An antibody Fv against an actinomycete HTH luxR-type domain

The site on this HTH luxR-type domain-containing protein from Actinomycetes posed a mixed chemical problem. Leucine side chains lay beside exposed backbone groups and among several arginines, so a binder had to cover nonpolar surface while still supplying partners for polar and charged atoms. All structures and outcomes described here came from a structural model and remain unverified predictions.

Target sequence: MAAADTPRRDPQVSGLTQRERGVIRLVALGRSNAEIAGELLLGRATVKTHVSRVLTKLKLRDRTQLAAFAHRNGLV

Starting Fv: VH: QVQLVQSGAEVKKPGASVKVSCKASGYISTALVIHWVRQAPGQGLEYMGWILLLFGDTNYAQKFQGRVTMTRDTSISTVYMEVRRLRSDDTAVYYCATFVGGRYVWGQGTLVTVSS VL: DIVMTQSPSSLSASVGDRVTITCRASQNIKDNAHWYQHEPGKAPKLLIYATDILGGGVTSRFSGSGSGTDFTLTISTLQPEDFATYYCLQGHSDSYTFGGGTKVDIK

Binder residues are prefixed HC (heavy chain) or LC (light chain), and unprefixed residues belong to the target. Numbering is sequential along each chain and follows no antibody scheme.

In the starting design, HC V33, HC H35, HC W50, LC H34 and LC Y96 gathered around L40 and L41. LC D31 and LC N32 hydrogen-bonded to the stretch from G43 to T46, while HC D57 and LC D94 formed salt bridges with R25 and R19, respectively.

If HC T30→S, LC S95→N and LC Y96→W were made together, predicted binding stayed put, and the starting design was kept. Tryptophan, lacking the tyrosine hydroxyl, gave up hydrogen bonds to R19 and the L40 backbone, although it still lay against R19. The other new side chains made no lasting contact. HC N59 gained contact with Q18, which may have offset the loss.

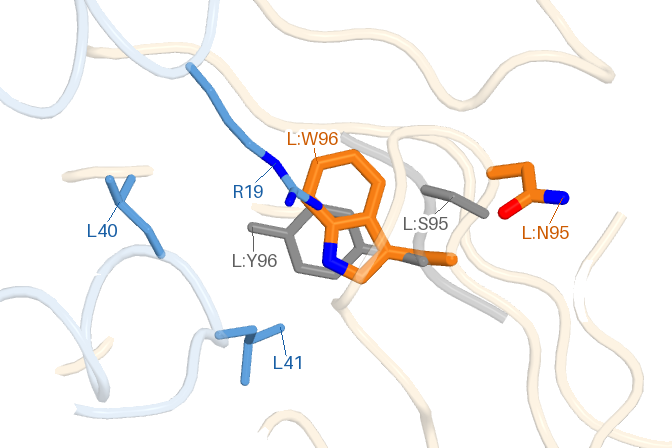
LC Y96→W and LC S95→N near R19, L40 and L41, with the old binder laid onto the new pose, old side chains in gray, new ones in orange and target residues in blue. Here and below, any dashes link polar atoms that lie close in one sampled model; the discussion ignores those that don't recur across predictions.

Where HC T30→R and HC Y104→Q were introduced, predicted affinity climbed, and this became the best design so far. The contacts did not explain the gain. The glutamine lost the tyrosine's hydrogen bond to the G38 backbone and only grazed L41, while the arginine brought a like charge close to R31.

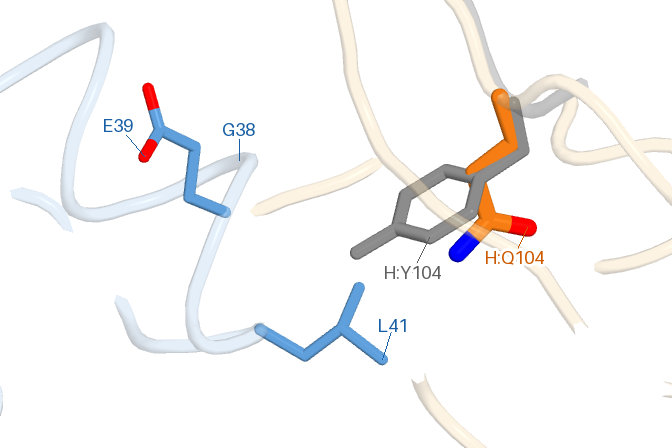
HC Y104→Q beside G38, E39 and L41.

With HC D57→N, LC H34→K, LC Y49→M and LC L89→T, binding was expected to decrease sharply, and the variant was dropped. It could not be placed reliably on the target, so its contacts were unknown. Plausible causes included removing the negative charge that paired with R25 and putting a lysine where histidine had met the nonpolar L41 and L42.

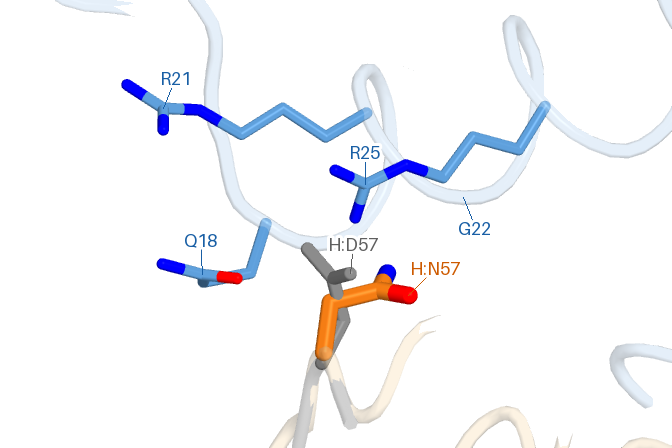
HC D57→N with Q18, R21, G22 and R25.

The prediction for HC F99→Y, LC H34→K, LC S93→E and LC Y96→F was that binding was far down, and these were also discarded. HC Y99 touched L41 instead of G38 and E39, LC F96 lost the hydroxyl's hydrogen bonds, and LC E93 only brushed R19 and R53. LC K34 kept the bond to the L41 backbone but lost L42. This lysine had now appeared in two large declines, suggesting that charge was poorly accommodated beside the leucines, though neither trial isolated it.

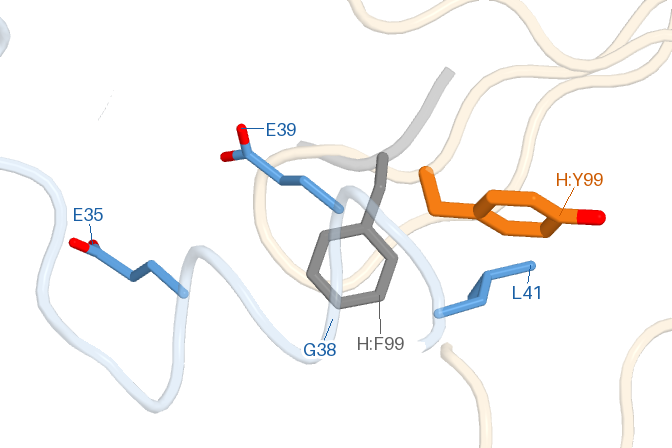
HC F99→Y with E35, G38, E39 and L41.

Under HC F99→L, LC G91→L and LC D94→Y, modelled affinity went down, leaving the best design so far unchanged. LC Y94 lay against R19 and bonded to its backbone, but could not reproduce the salt bridge. HC L99 no longer reached E39. LC L91 added contact with L41, while neighbouring LC Y96 lost its bond to the L40 backbone. The extra nonpolar contact apparently did not repay these losses.

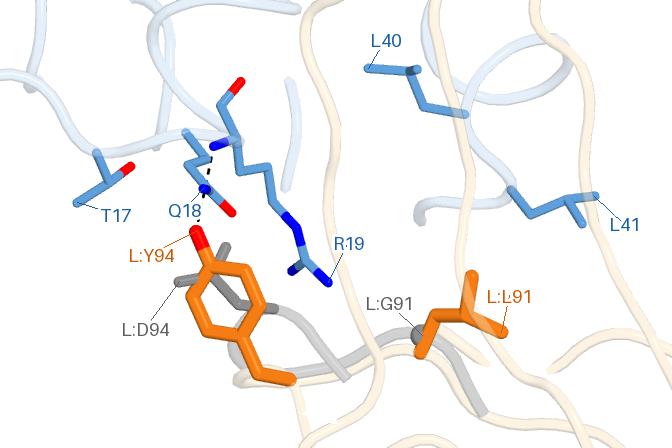
LC G91→L and LC D94→Y with T17, Q18, R19, L40 and L41.

If LC I53→A, LC G91→N, LC S95→M and LC Y96→F were combined, computed binding stayed about level, and none was retained. LC F96 and LC M95 made no stable contact, and the short LC A53 scarcely reached R44. However, LC N91 hydrogen-bonded to R19 and to the L40 and L41 backbone. Its amide seemed to take over the work of the missing hydroxyl, suggesting that these target groups could be satisfied from either position.

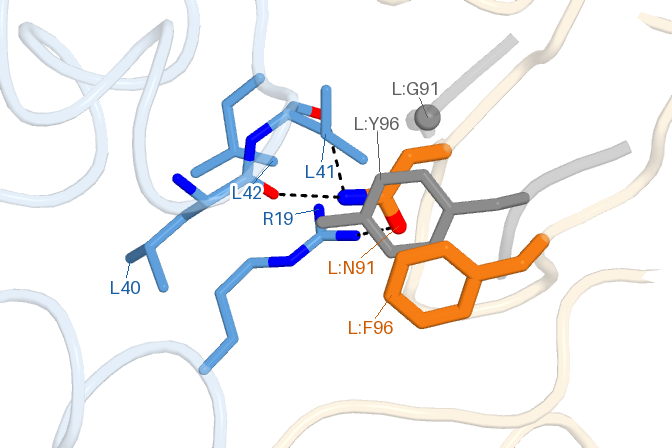
LC G91→N and LC Y96→F with R19, L40, L41 and L42.

Where HC F55→M, LC L89→G, LC S93→G and LC S95→R were made, predicted affinity slipped, and the variant was set aside. The phenylalanine had spanned R25, L29, L75 and V76, whereas methionine held only R25, so a broad ring probably suited this patch better. The replaced LC residues had made only marginal contacts. Even so, LC H34 lost L42 and its bond to the L41 backbone, perhaps because glycine at LC 89 removed nearby support.

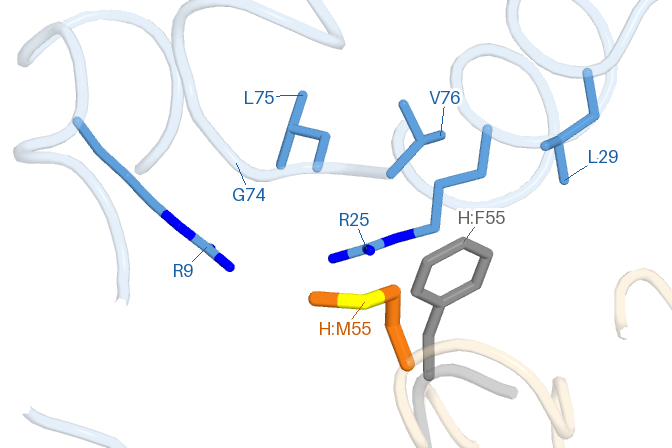
HC F55→M with R9, R25, L29, G74, L75 and V76.

Once HC A31→G, LC K30→S and LC N32→S were introduced, binding was expected to increase, and all were carried forward. The smaller LC S32 preserved the asparagine's hydrogen bonds to the G43 backbone and T46. LC H92 gained a bond to T46 as LC D31 lost one. HC G31 gave up a backbone bond to R31, and LC S30 made only faint contacts. Less bulk, or one fewer positive charge facing an arginine-rich surface, may have helped, but the contacts singled out no cause.

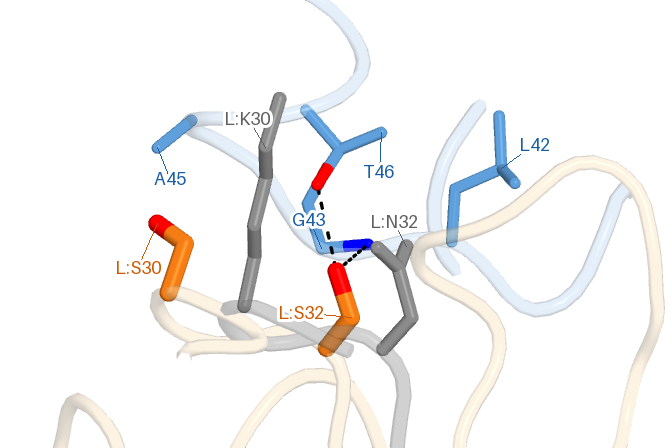
LC N32→S and LC K30→S with L42, G43, A45 and T46.

For HC F55→Y with LC S93→T, the prediction was flat, and neither was adopted. Tyrosine covered R25 and V76 as phenylalanine had, with no new bond from its hydroxyl. LC 93 bonded to R19 through its backbone, which serine and threonine could do equally well.

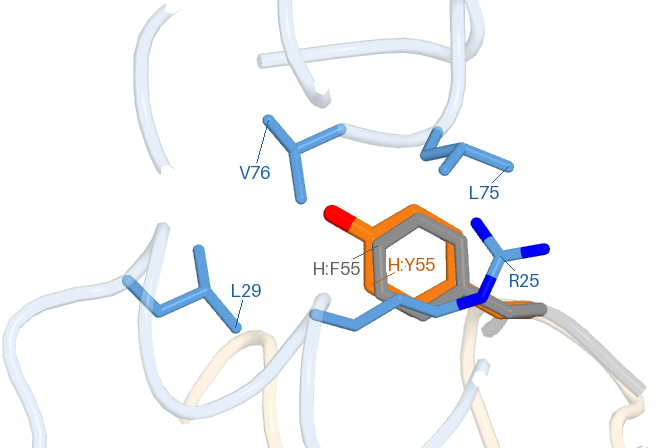
HC F55→Y with R25, L29, L75 and V76.

Under HC V33→I and LC H92→F, computed affinity held steady, and the best design so far stood. The longer isoleucine reached E39 as well as L40. LC F92 exchanged the histidine's hydrogen bond to T46 for a backbone bond to R19, while LC Y96 lost its packing against R19. Gains and losses appeared to balance.

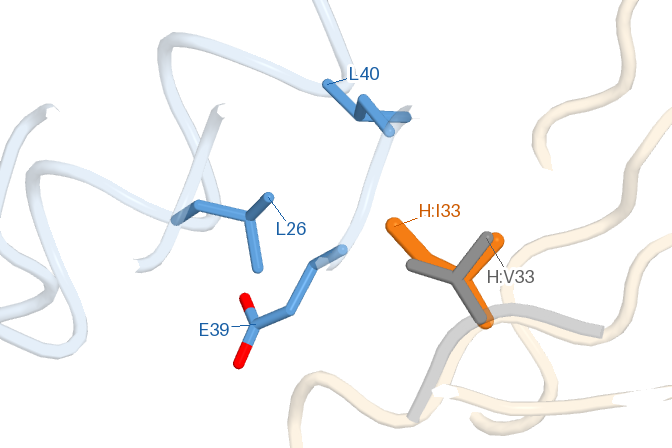
HC V33→I with L26, E39 and L40.

If HC L52→M, HC F55→Y, LC I53→L and LC H92→F were made together, predicted binding went up, giving a new best design so far. The leucine at HC 52 had only skimmed G22 and R25, whereas the longer, flexible methionine settled against R25 and L26. HC Y55 and LC L53 kept their predecessors' contacts, LC F92 again bonded to R19, and LC S32 gained L42. The gain came despite losing the salt bridge from HC D57 to R21 and the bond from HC T58 to Q18. Since HC Y55 and LC F92 had each appeared in level trials, the methionine was a likely contributor, although it was not tested alone.

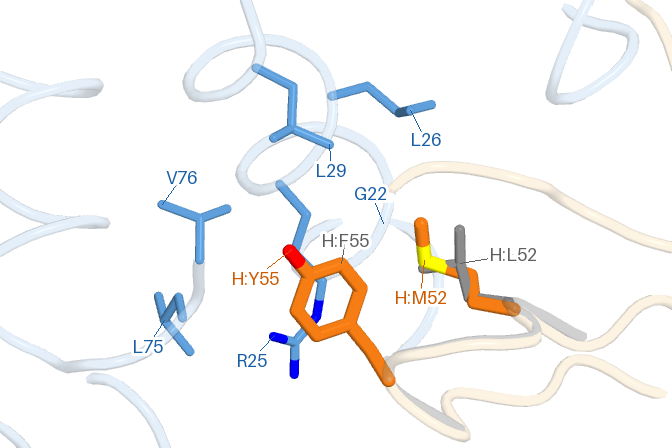
HC F55→Y and HC L52→M with G22, R25, L26, L29, L75 and V76.

Where LC S32→I and LC G91→V were introduced, modelled affinity fell steeply, and both were rejected. Isoleucine still touched L42 but had no hydroxyl to offer the G43 backbone or T46. With valine at LC 91, the backbone bonds from that residue and LC F92 to R19 both disappeared. Branching close to the main chain may have disturbed this loop, since leucine and asparagine had each preserved the bond from LC 91.

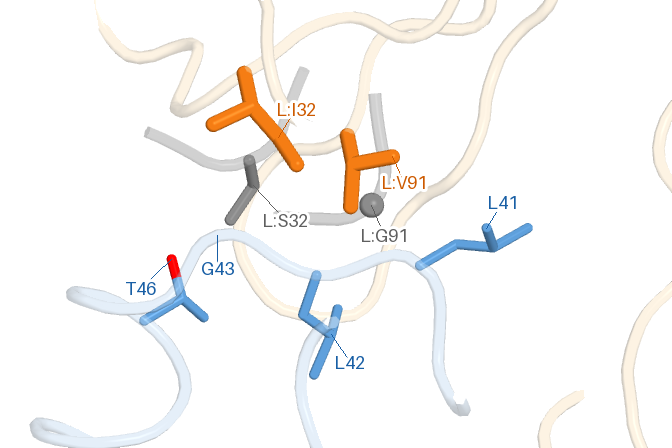
LC S32→I and LC G91→V with L41, L42, G43 and T46.

With HC T58→S and LC H34→L, binding was expected to stay level, and the pair was not carried forward. Leucine remained against L41 but lost L42 and the backbone hydrogen bond. Meanwhile, HC S58 bonded through its backbone to Q18, and HC W50, HC D57 and LC Y96 gained packing. The histidine's bond thus seemed dispensable in this setting, consistent with charge having been the lysine's liability.

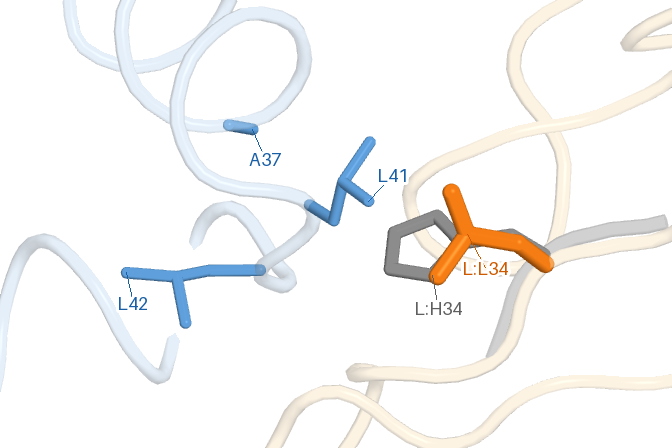
LC H34→L with A37, L41 and L42.

The prediction for HC M52→Y, LC S32→L, LC D52→Y and LC L53→E was that binding was far down, and the variant was abandoned. LC L32, like isoleucine before it, made no hydrogen bond to G43 or T46. LC Y52 forfeited the salt bridge to R44, and LC E53 hardly met that arginine, so the relocated charge did not restore it. HC Y52 still covered R25 and L26, but HC H35 and HC W50 lost contact with L40, possibly because the larger ring shifted the fit.

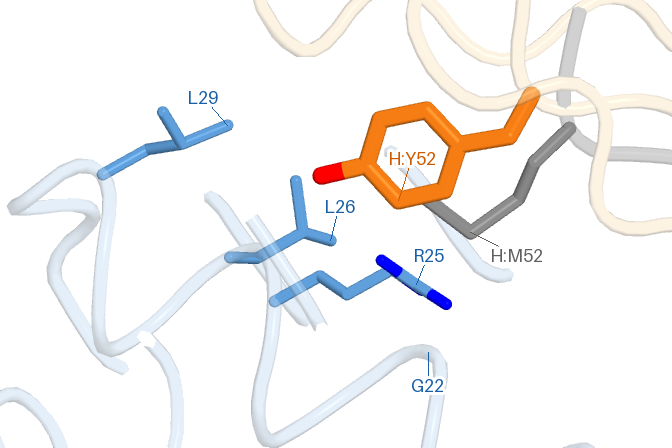
HC M52→Y with G22, R25, L26 and L29.

Under HC G31→Y, HC V33→N and LC F92→N, predicted affinity went down, and none was kept. HC N33 added a hydrogen bond to E39 but placed a polar amide against L40. HC Y31 made little contact, and its neighbours HC S29 and HC R30 lost their respective contacts with R31 and L29, which suggested that the ring had displaced the loop. LC N92 lacked the backbone bond to R19.

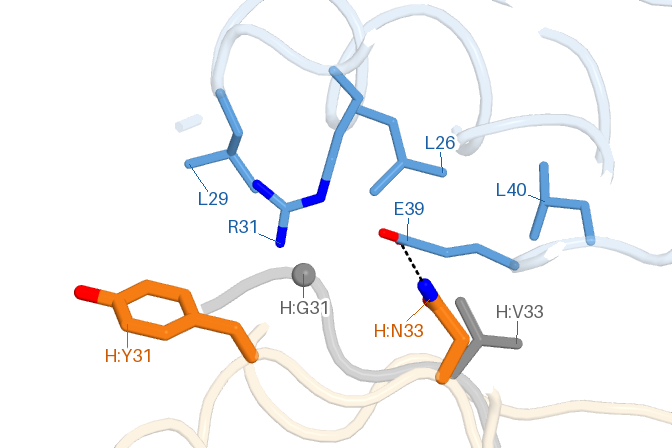
HC V33→N and HC G31→Y with L26, L29, R31, E39 and L40.

The best design overall came from the eleventh trial. It carried HC T30→R, HC A31→G, HC L52→M, HC F55→Y, HC Y104→Q, LC K30→S, LC N32→S, LC I53→L and LC H92→F. Its interface was modelled with confidence, and it was predicted to bind far better than the starting design.

Final Fv: VH: QVQLVQSGAEVKKPGASVKVSCKASGYISRGLVIHWVRQAPGQGLEYMGWIMLLYGDTNYAQKFQGRVTMTRDTSISTVYMEVRRLRSDDTAVYYCATFVGGRQVWGQGTLVTVSS VL: DIVMTQSPSSLSASVGDRVTITCRASQNISDSAHWYQHEPGKAPKLLIYATDLLGGGVTSRFSGSGSGTDFTLTISTLQPEDFATYYCLQGFSDSYTFGGGTKVDIK

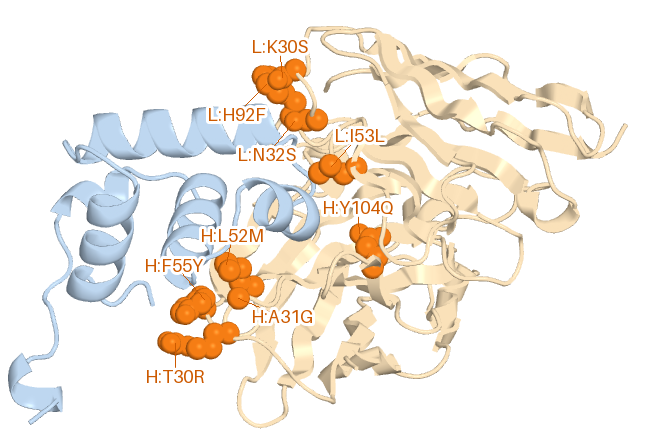
The whole final complex, with the target in pale blue, the binder in pale orange and side chains that differ from the start as orange spheres.

Although replacements were always tested in groups, the predictions favored a consistent arrangement. Around L40 and L41 they favored uncharged side chains: valine or isoleucine at HC 33, histidine or leucine at LC 34, and the unchanged HC H35 and HC W50, with HC F99 over G38 and E39. Along R25, L26 and V76 they favored methionine at HC 52 and an aromatic ring at HC 55. A small hydrogen-bonding residue at LC 32, alongside LC D31, suited the stretch from G43 to T46. Aspartates at HC 57, LC 94 and LC 52 paired with R25, R19 and R44, respectively, and R19 also drew backbone bonds from LC 91 to LC 93.

The predictions weighed against lysine at LC 34, bulky nonpolar residues at LC 32 or LC 91, and removal of those aspartates, and more tentatively against replacing HC F99 or putting a large ring at HC 31.